The target is the ATP synthase epsilon chain from unclassified Bacillota.

Target sequence: MHLQVVTPLGIVIDRDGVDKLNVKSSTGWLEILPGHEDLITPLVPAVFHYTTSMHIYDLVITNGVMNIENKTDSVTIIADATFYKNQIDYKVVTELLENAEKRLKSANNRRSISDIQSEISEQRAKLNLLNYPGKKRI

Starting minibinder sequence: MLPADYLPWTIPELKKSLKATQKDFKVVNKAYQKEKKKDPDGPKTIALGGEAFYYGKHVLFQQKLIEIKESRAN

Nothing here is measured in a lab; every structure and outcome is a computer prediction.

Problem. If the binder's Leu65Met variant were built, would it be predicted to beat the starting design?

Solution. Most likely, yes, and the change is kept. In the binder's third helix, Leu65 only grazes target Val65 and Ile78. Methionine settles against Val65, perhaps because its flexible chain reaches that nonpolar surface more easily.

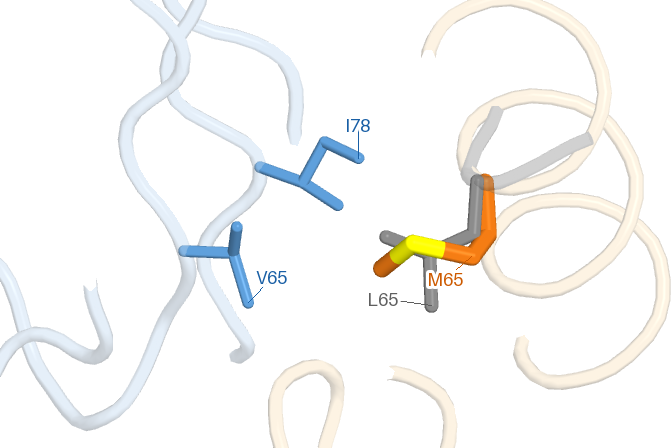
Leu65Met beside target Val65 and Ile78, with the old side chain gray, the new one orange and target residues blue. The close-ups each come from a single predicted structure, whose polar contacts are dashed; the discussion ignores those that don't recur across predictions.

Problem. Would Arg72Glu, in the same helix, be worth keeping?

Solution. No, predicted binding declines sharply. Arginine lies against target Ile40 and hydrogen-bonds to Asn67, whereas the glutamate variant cannot be placed reliably. A shorter, negative side chain probably cannot do either job and may be repelled by target Asp38.

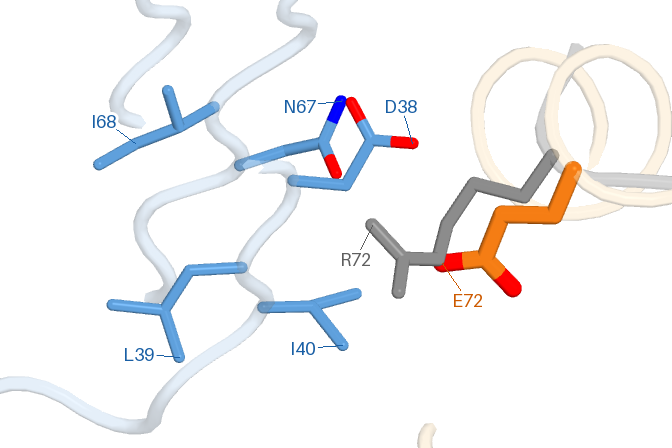
Arg72Glu with target Asp38, Ile40 and Asn67.

Problem. Suppose someone swaps in Phe61Asp, also in the third helix. Is that an upgrade?

Solution. No, it is a large predicted downgrade. The phenylalanine ring rests on target Pro8 and Ile78, and with aspartate no convincing complex emerges. A small charged group is probably a poor cover for these nonpolar residues.

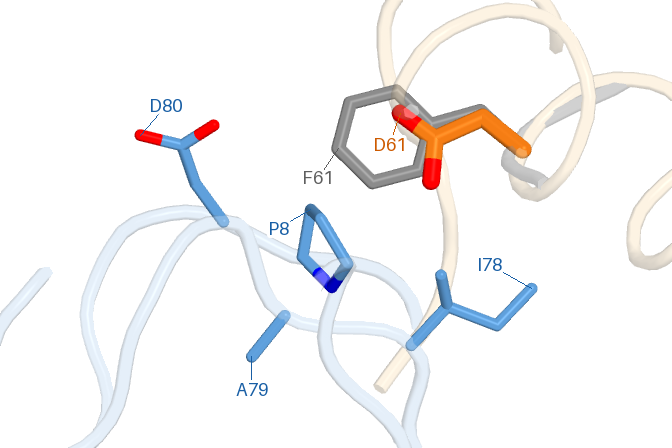
Phe61Asp, laid onto the earlier design's pose, with target Pro8, Ile78 and Asp80.

Problem. Would neighboring Leu60Phe be expected to beat the best design so far?

Solution. Most likely, yes, so it joins Met65. Both side chains touch target Val6, Thr7 and Pro8, but the broad ring may cover them more fully. Other contacts shift too, with binder Phe61 picking up target Asp80.

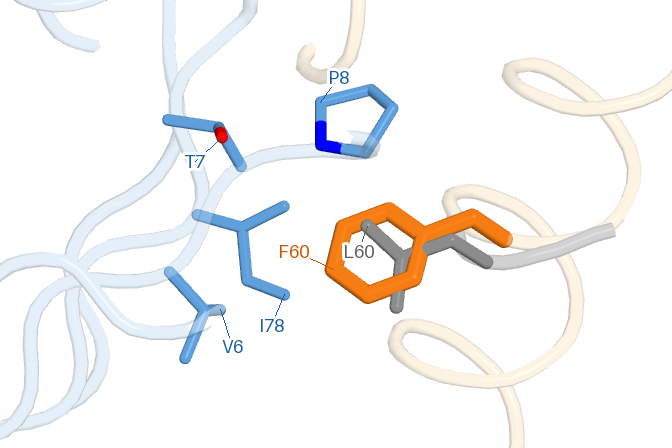
Leu60Phe with target Val6, Thr7 and Pro8.

Problem. If Ala4Ser were adopted in the binder's first helix, would it be worth keeping?

Solution. Not especially; predicted binding barely changes, and alanine stays. Both small residues sit against target Pro42, and the hydroxyl finds no new partner.

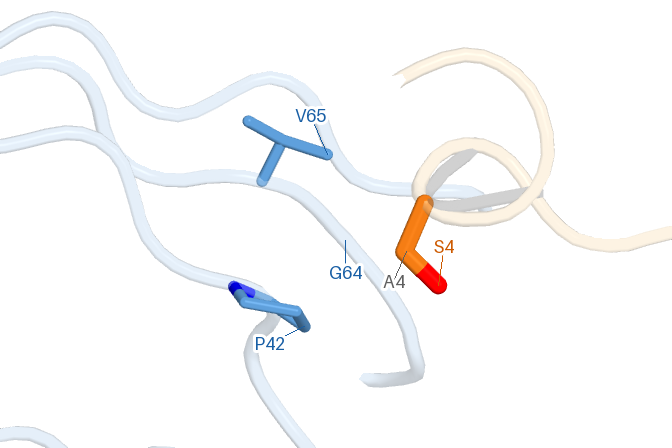
Ala4Ser with target Pro42, Gly64 and Val65.

Problem. Is Phe60Tyr an upgrade for the binder?

Solution. No, it is a predicted downgrade. The ring still meets target Val6, Thr7 and Pro8, so the contacts do not explain the drop. The added hydroxyl may lose access to water without gaining a hydrogen bond.

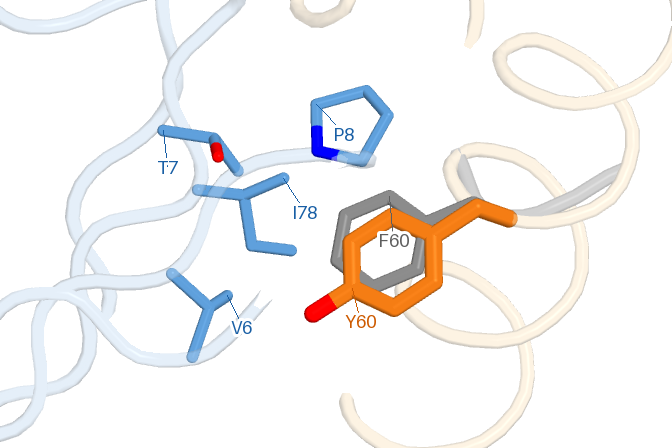
Phe60Tyr with target Val6, Thr7 and Pro8.

Problem. Would Leu7Ile, in the first helix, outdo the best design so far?

Solution. The prediction says yes, and the change is carried forward. Both isomers contact target Ile40, Pro42 and Val65, leaving no obvious cause. Isoleucine branches closer to the backbone, which may suit the shape of this hydrophobic patch.

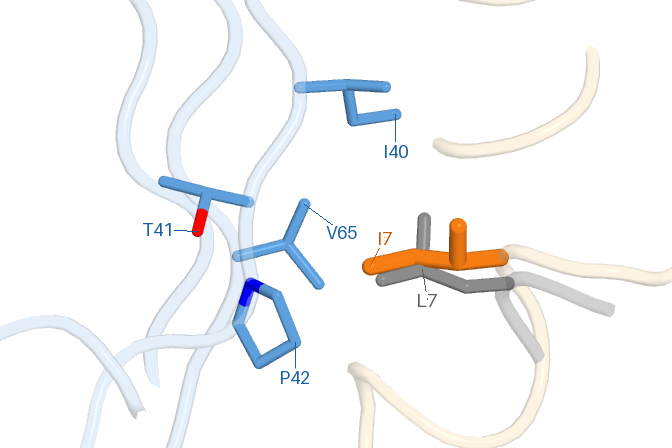
Leu7Ile with target Ile40, Thr41, Pro42 and Val65.

Problem. Would Lys57Val, in the third helix, be worth adopting?

Solution. No, predicted binding falls steeply. Lysine touches target Pro8 and forms a salt bridge with Asp80, while valine keeps only Pro8. Losing the charge pair is the likely cost, and new contacts from binder Phe60 and Phe61 do not make up for it.

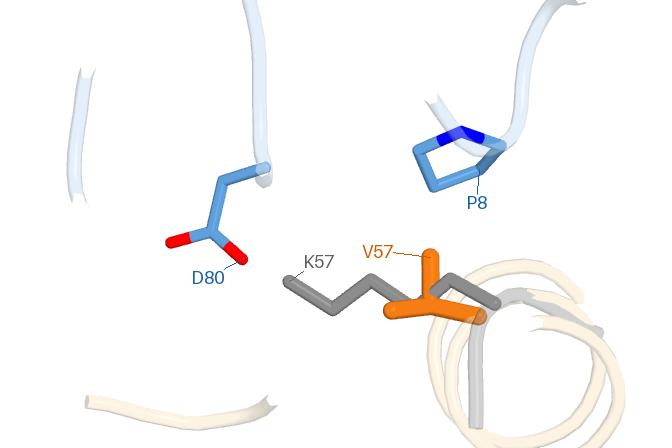
Lys57Val with target Pro8 and Asp80.

Problem. Suppose the binder receives Phe60Glu. Is that an upgrade?

Solution. No, it is a severe predicted downgrade. The ring on target Val6, Thr7 and Pro8 is gone, and the binder's placement becomes uncertain. This largely nonpolar stretch seems to offer a carboxylate nothing in exchange for water.

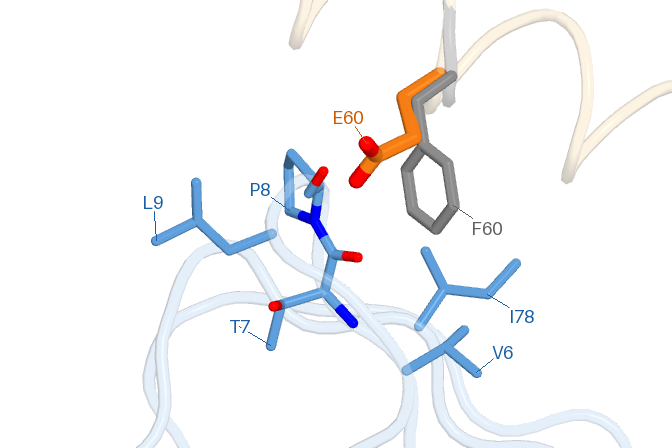
Phe60Glu, laid onto the earlier design's pose, with target Val6, Thr7 and Pro8.

Problem. If Lys64Ile were built into the third helix, would it beat the best design so far?

Solution. Probably not; it is predicted to fall short. Both residues lean on target Ile78, so the contacts give no clear reason. Lysine may work well because its flexible stem touches the target while its charged tip stays in water.

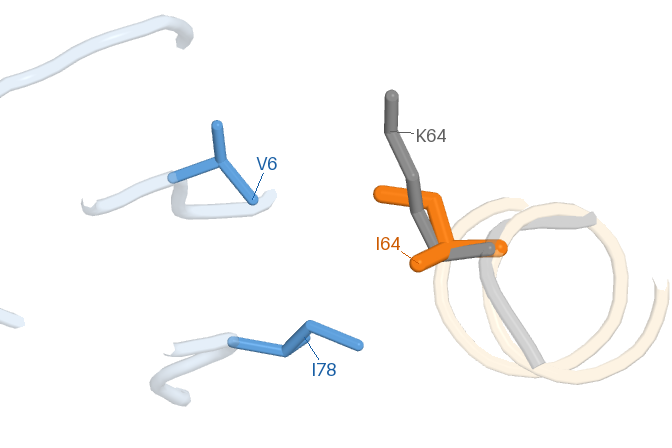
Lys64Ile with target Val6 and Ile78.

Problem. Would Lys64Phe be worth keeping at that position?

Solution. No, predicted binding declines. The ring adds target Val6 and Thr76 to the Ile78 contact, but binder Phe61 and Ile68 both lose Ile78. It appears to gain its contacts at its neighbors' expense.

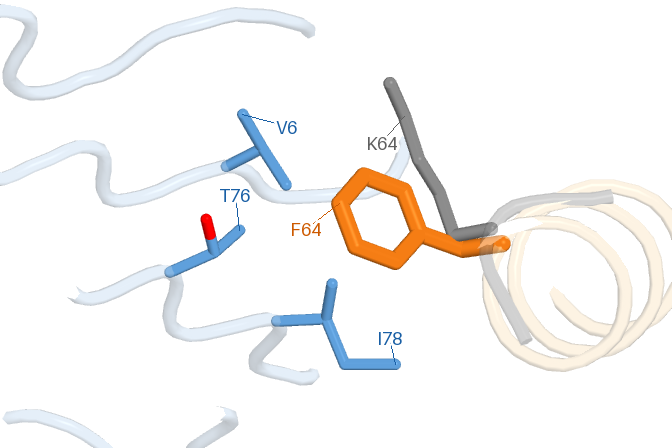
Lys64Phe with target Val6, Thr76 and Ile78.

Problem. Suppose someone swaps in Pro3Val, at the start of the first helix. Is that an upgrade?

Solution. Yes, a predicted upgrade, and it is retained. Proline touches target Gly64, while valine also reaches Val65. Binder Ile7 gains target Thr41, although binder Met65 lets go of target Val65. A compact hydrophobic branch may seat the first helix more snugly.

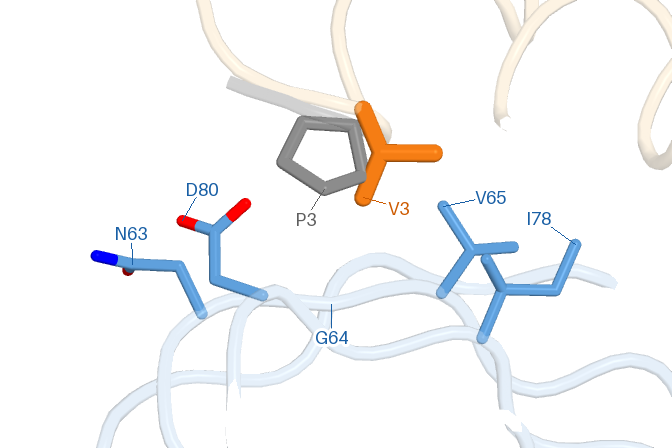
Pro3Val with target Asn63, Gly64 and Val65.

Problem. Would Val3Lys be expected to beat the best design so far?

Solution. No, it is predicted to fall far short. Lysine gives up target Gly64 and Val65 for a salt bridge with Asp80. Binder Leu2, Ile7 and Phe61 lose target Asn63, Thr41 and Asp80, respectively. The charge pair seems a poor trade for that packing.

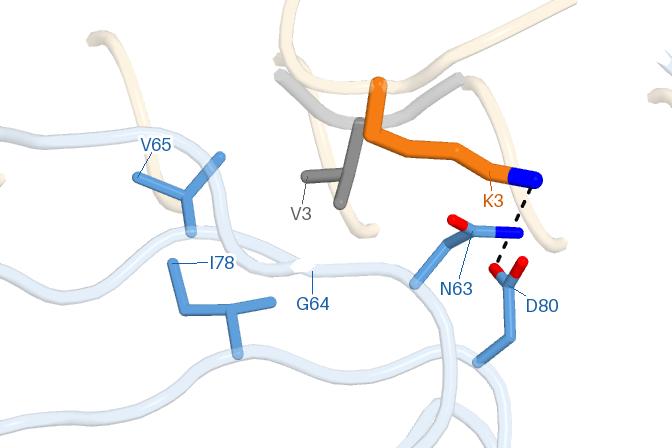
Val3Lys with target Gly64, Val65 and Asp80.

Problem. If the binder adopted Phe60Leu, would it be worth keeping?

Solution. No, predicted binding weakens. Leucine still touches target Val6, Thr7 and Pro8, but binder Ile7 loses target Thr41 and binder Ile68 loses Ile78. Despite gains at binder Phe53 and Lys64, this step again suggests that phenylalanine fits better.

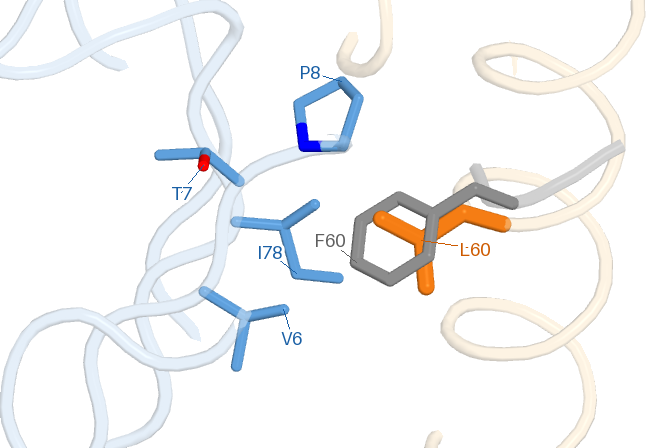
Phe60Leu with target Val6, Thr7 and Pro8.

Problem. Is Ile68His, in the third helix, an upgrade?

Solution. No, a predicted downgrade. Isoleucine lies across target Asn67 and Ile78, whereas histidine meets Ile40 and the binder docks differently. The flat, polar ring may not fit the original spot.

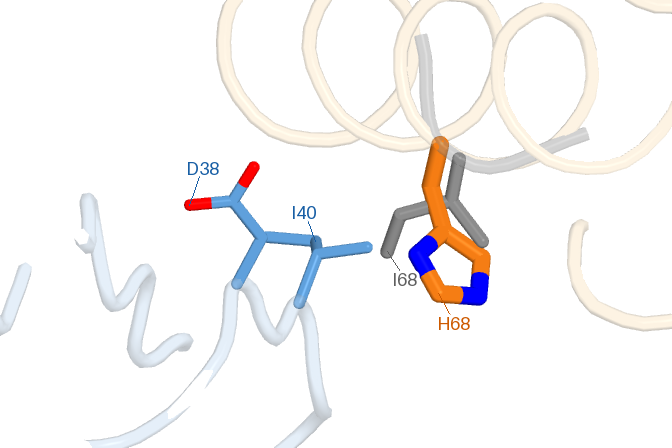
Ile68His with target Asp38 and Ile40, the old binder laid onto the new pose.

Problem. Would Ser71Asn, late in that helix, beat the best design so far?

Solution. Probably not; they are predicted to be even, and serine stays. Its hydrogen bond to target Glu69 becomes a glancing contact, and binder Asn74 loses its backbone hydrogen bond to target Lys71. These peripheral bonds apparently contribute little.

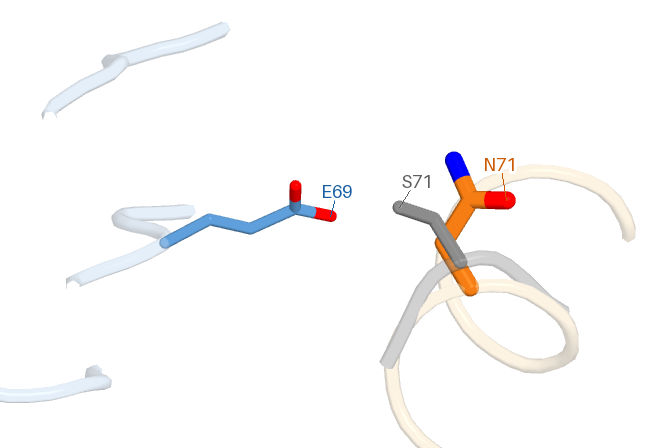
Ser71Asn with target Glu69.

Problem. Would Ala4Leu, in the first helix, be worth keeping?

Solution. No, predicted binding drops greatly. Leucine keeps target Pro42 and adds Asn63, but binder Ile7 loses Ile40 and Thr41, and the Asn74 backbone bond disappears. Since serine is tolerated here, bulk is the likely trouble, prying the helix from its seat.

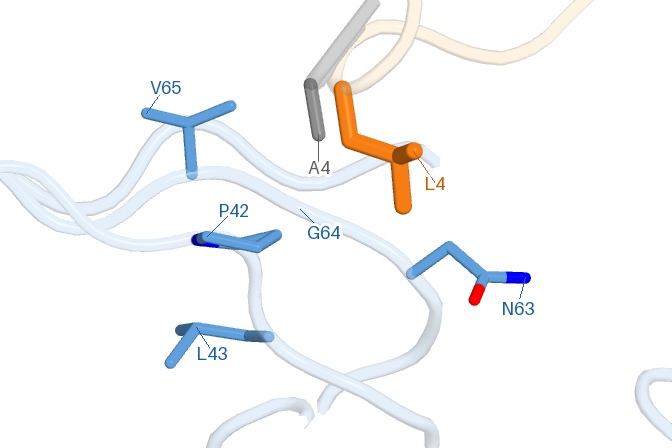
Ala4Leu with target Pro42, Asn63 and Val65.

The best design overall carries Pro3Val, Leu7Ile, Leu60Phe and Leu65Met. It has a confidently modelled interface and is predicted to bind far better than the starting design.

Final sequence: MLVADYIPWTIPELKKSLKATQKDFKVVNKAYQKEKKKDPDGPKTIALGGEAFYYGKHVFFQQKMIEIKESRAN

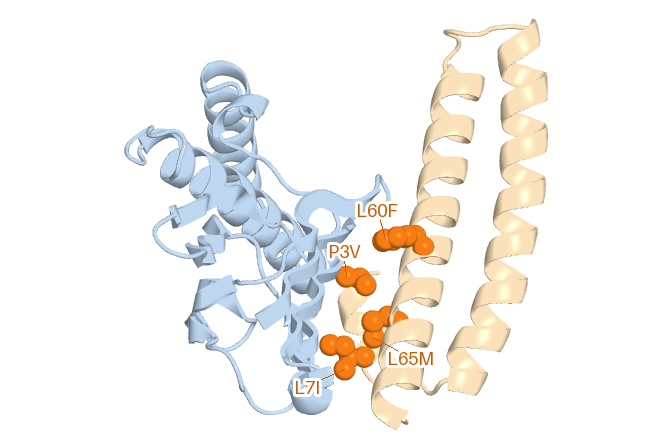
The final complex, with the target pale blue, the binder pale orange and side chains that differ from the start as orange spheres.

The predictions favor well-fitted hydrophobic side chains on two patches of this target. The first helix covers target Ile40, Pro42, Gly64 and Val65 best with valine at binder position 3, a small residue at 4 and isoleucine at 7. The third helix covers target Val6, Thr7, Pro8 and Ile78 with phenylalanines at 60 and 61 and isoleucine at 68. Methionine is preferred to leucine at 65, though its contact does not persist in the final model.

Around these patches, the predictions favor long, positive side chains: binder Arg72 bonding to target Asn67, Lys64 lying on Ile78, and Lys57 by Pro8, though its salt bridge to Asp80 is absent from the final model. Position 71 accepts serine or asparagine. They disfavor acids at 60, 61 and 72, tyrosine at 60, lysine at 3, bulk at 4, histidine at 68, and the hydrophobic replacements tried for either lysine. An added contact or salt bridge is not expected to help if it disturbs the packing around it.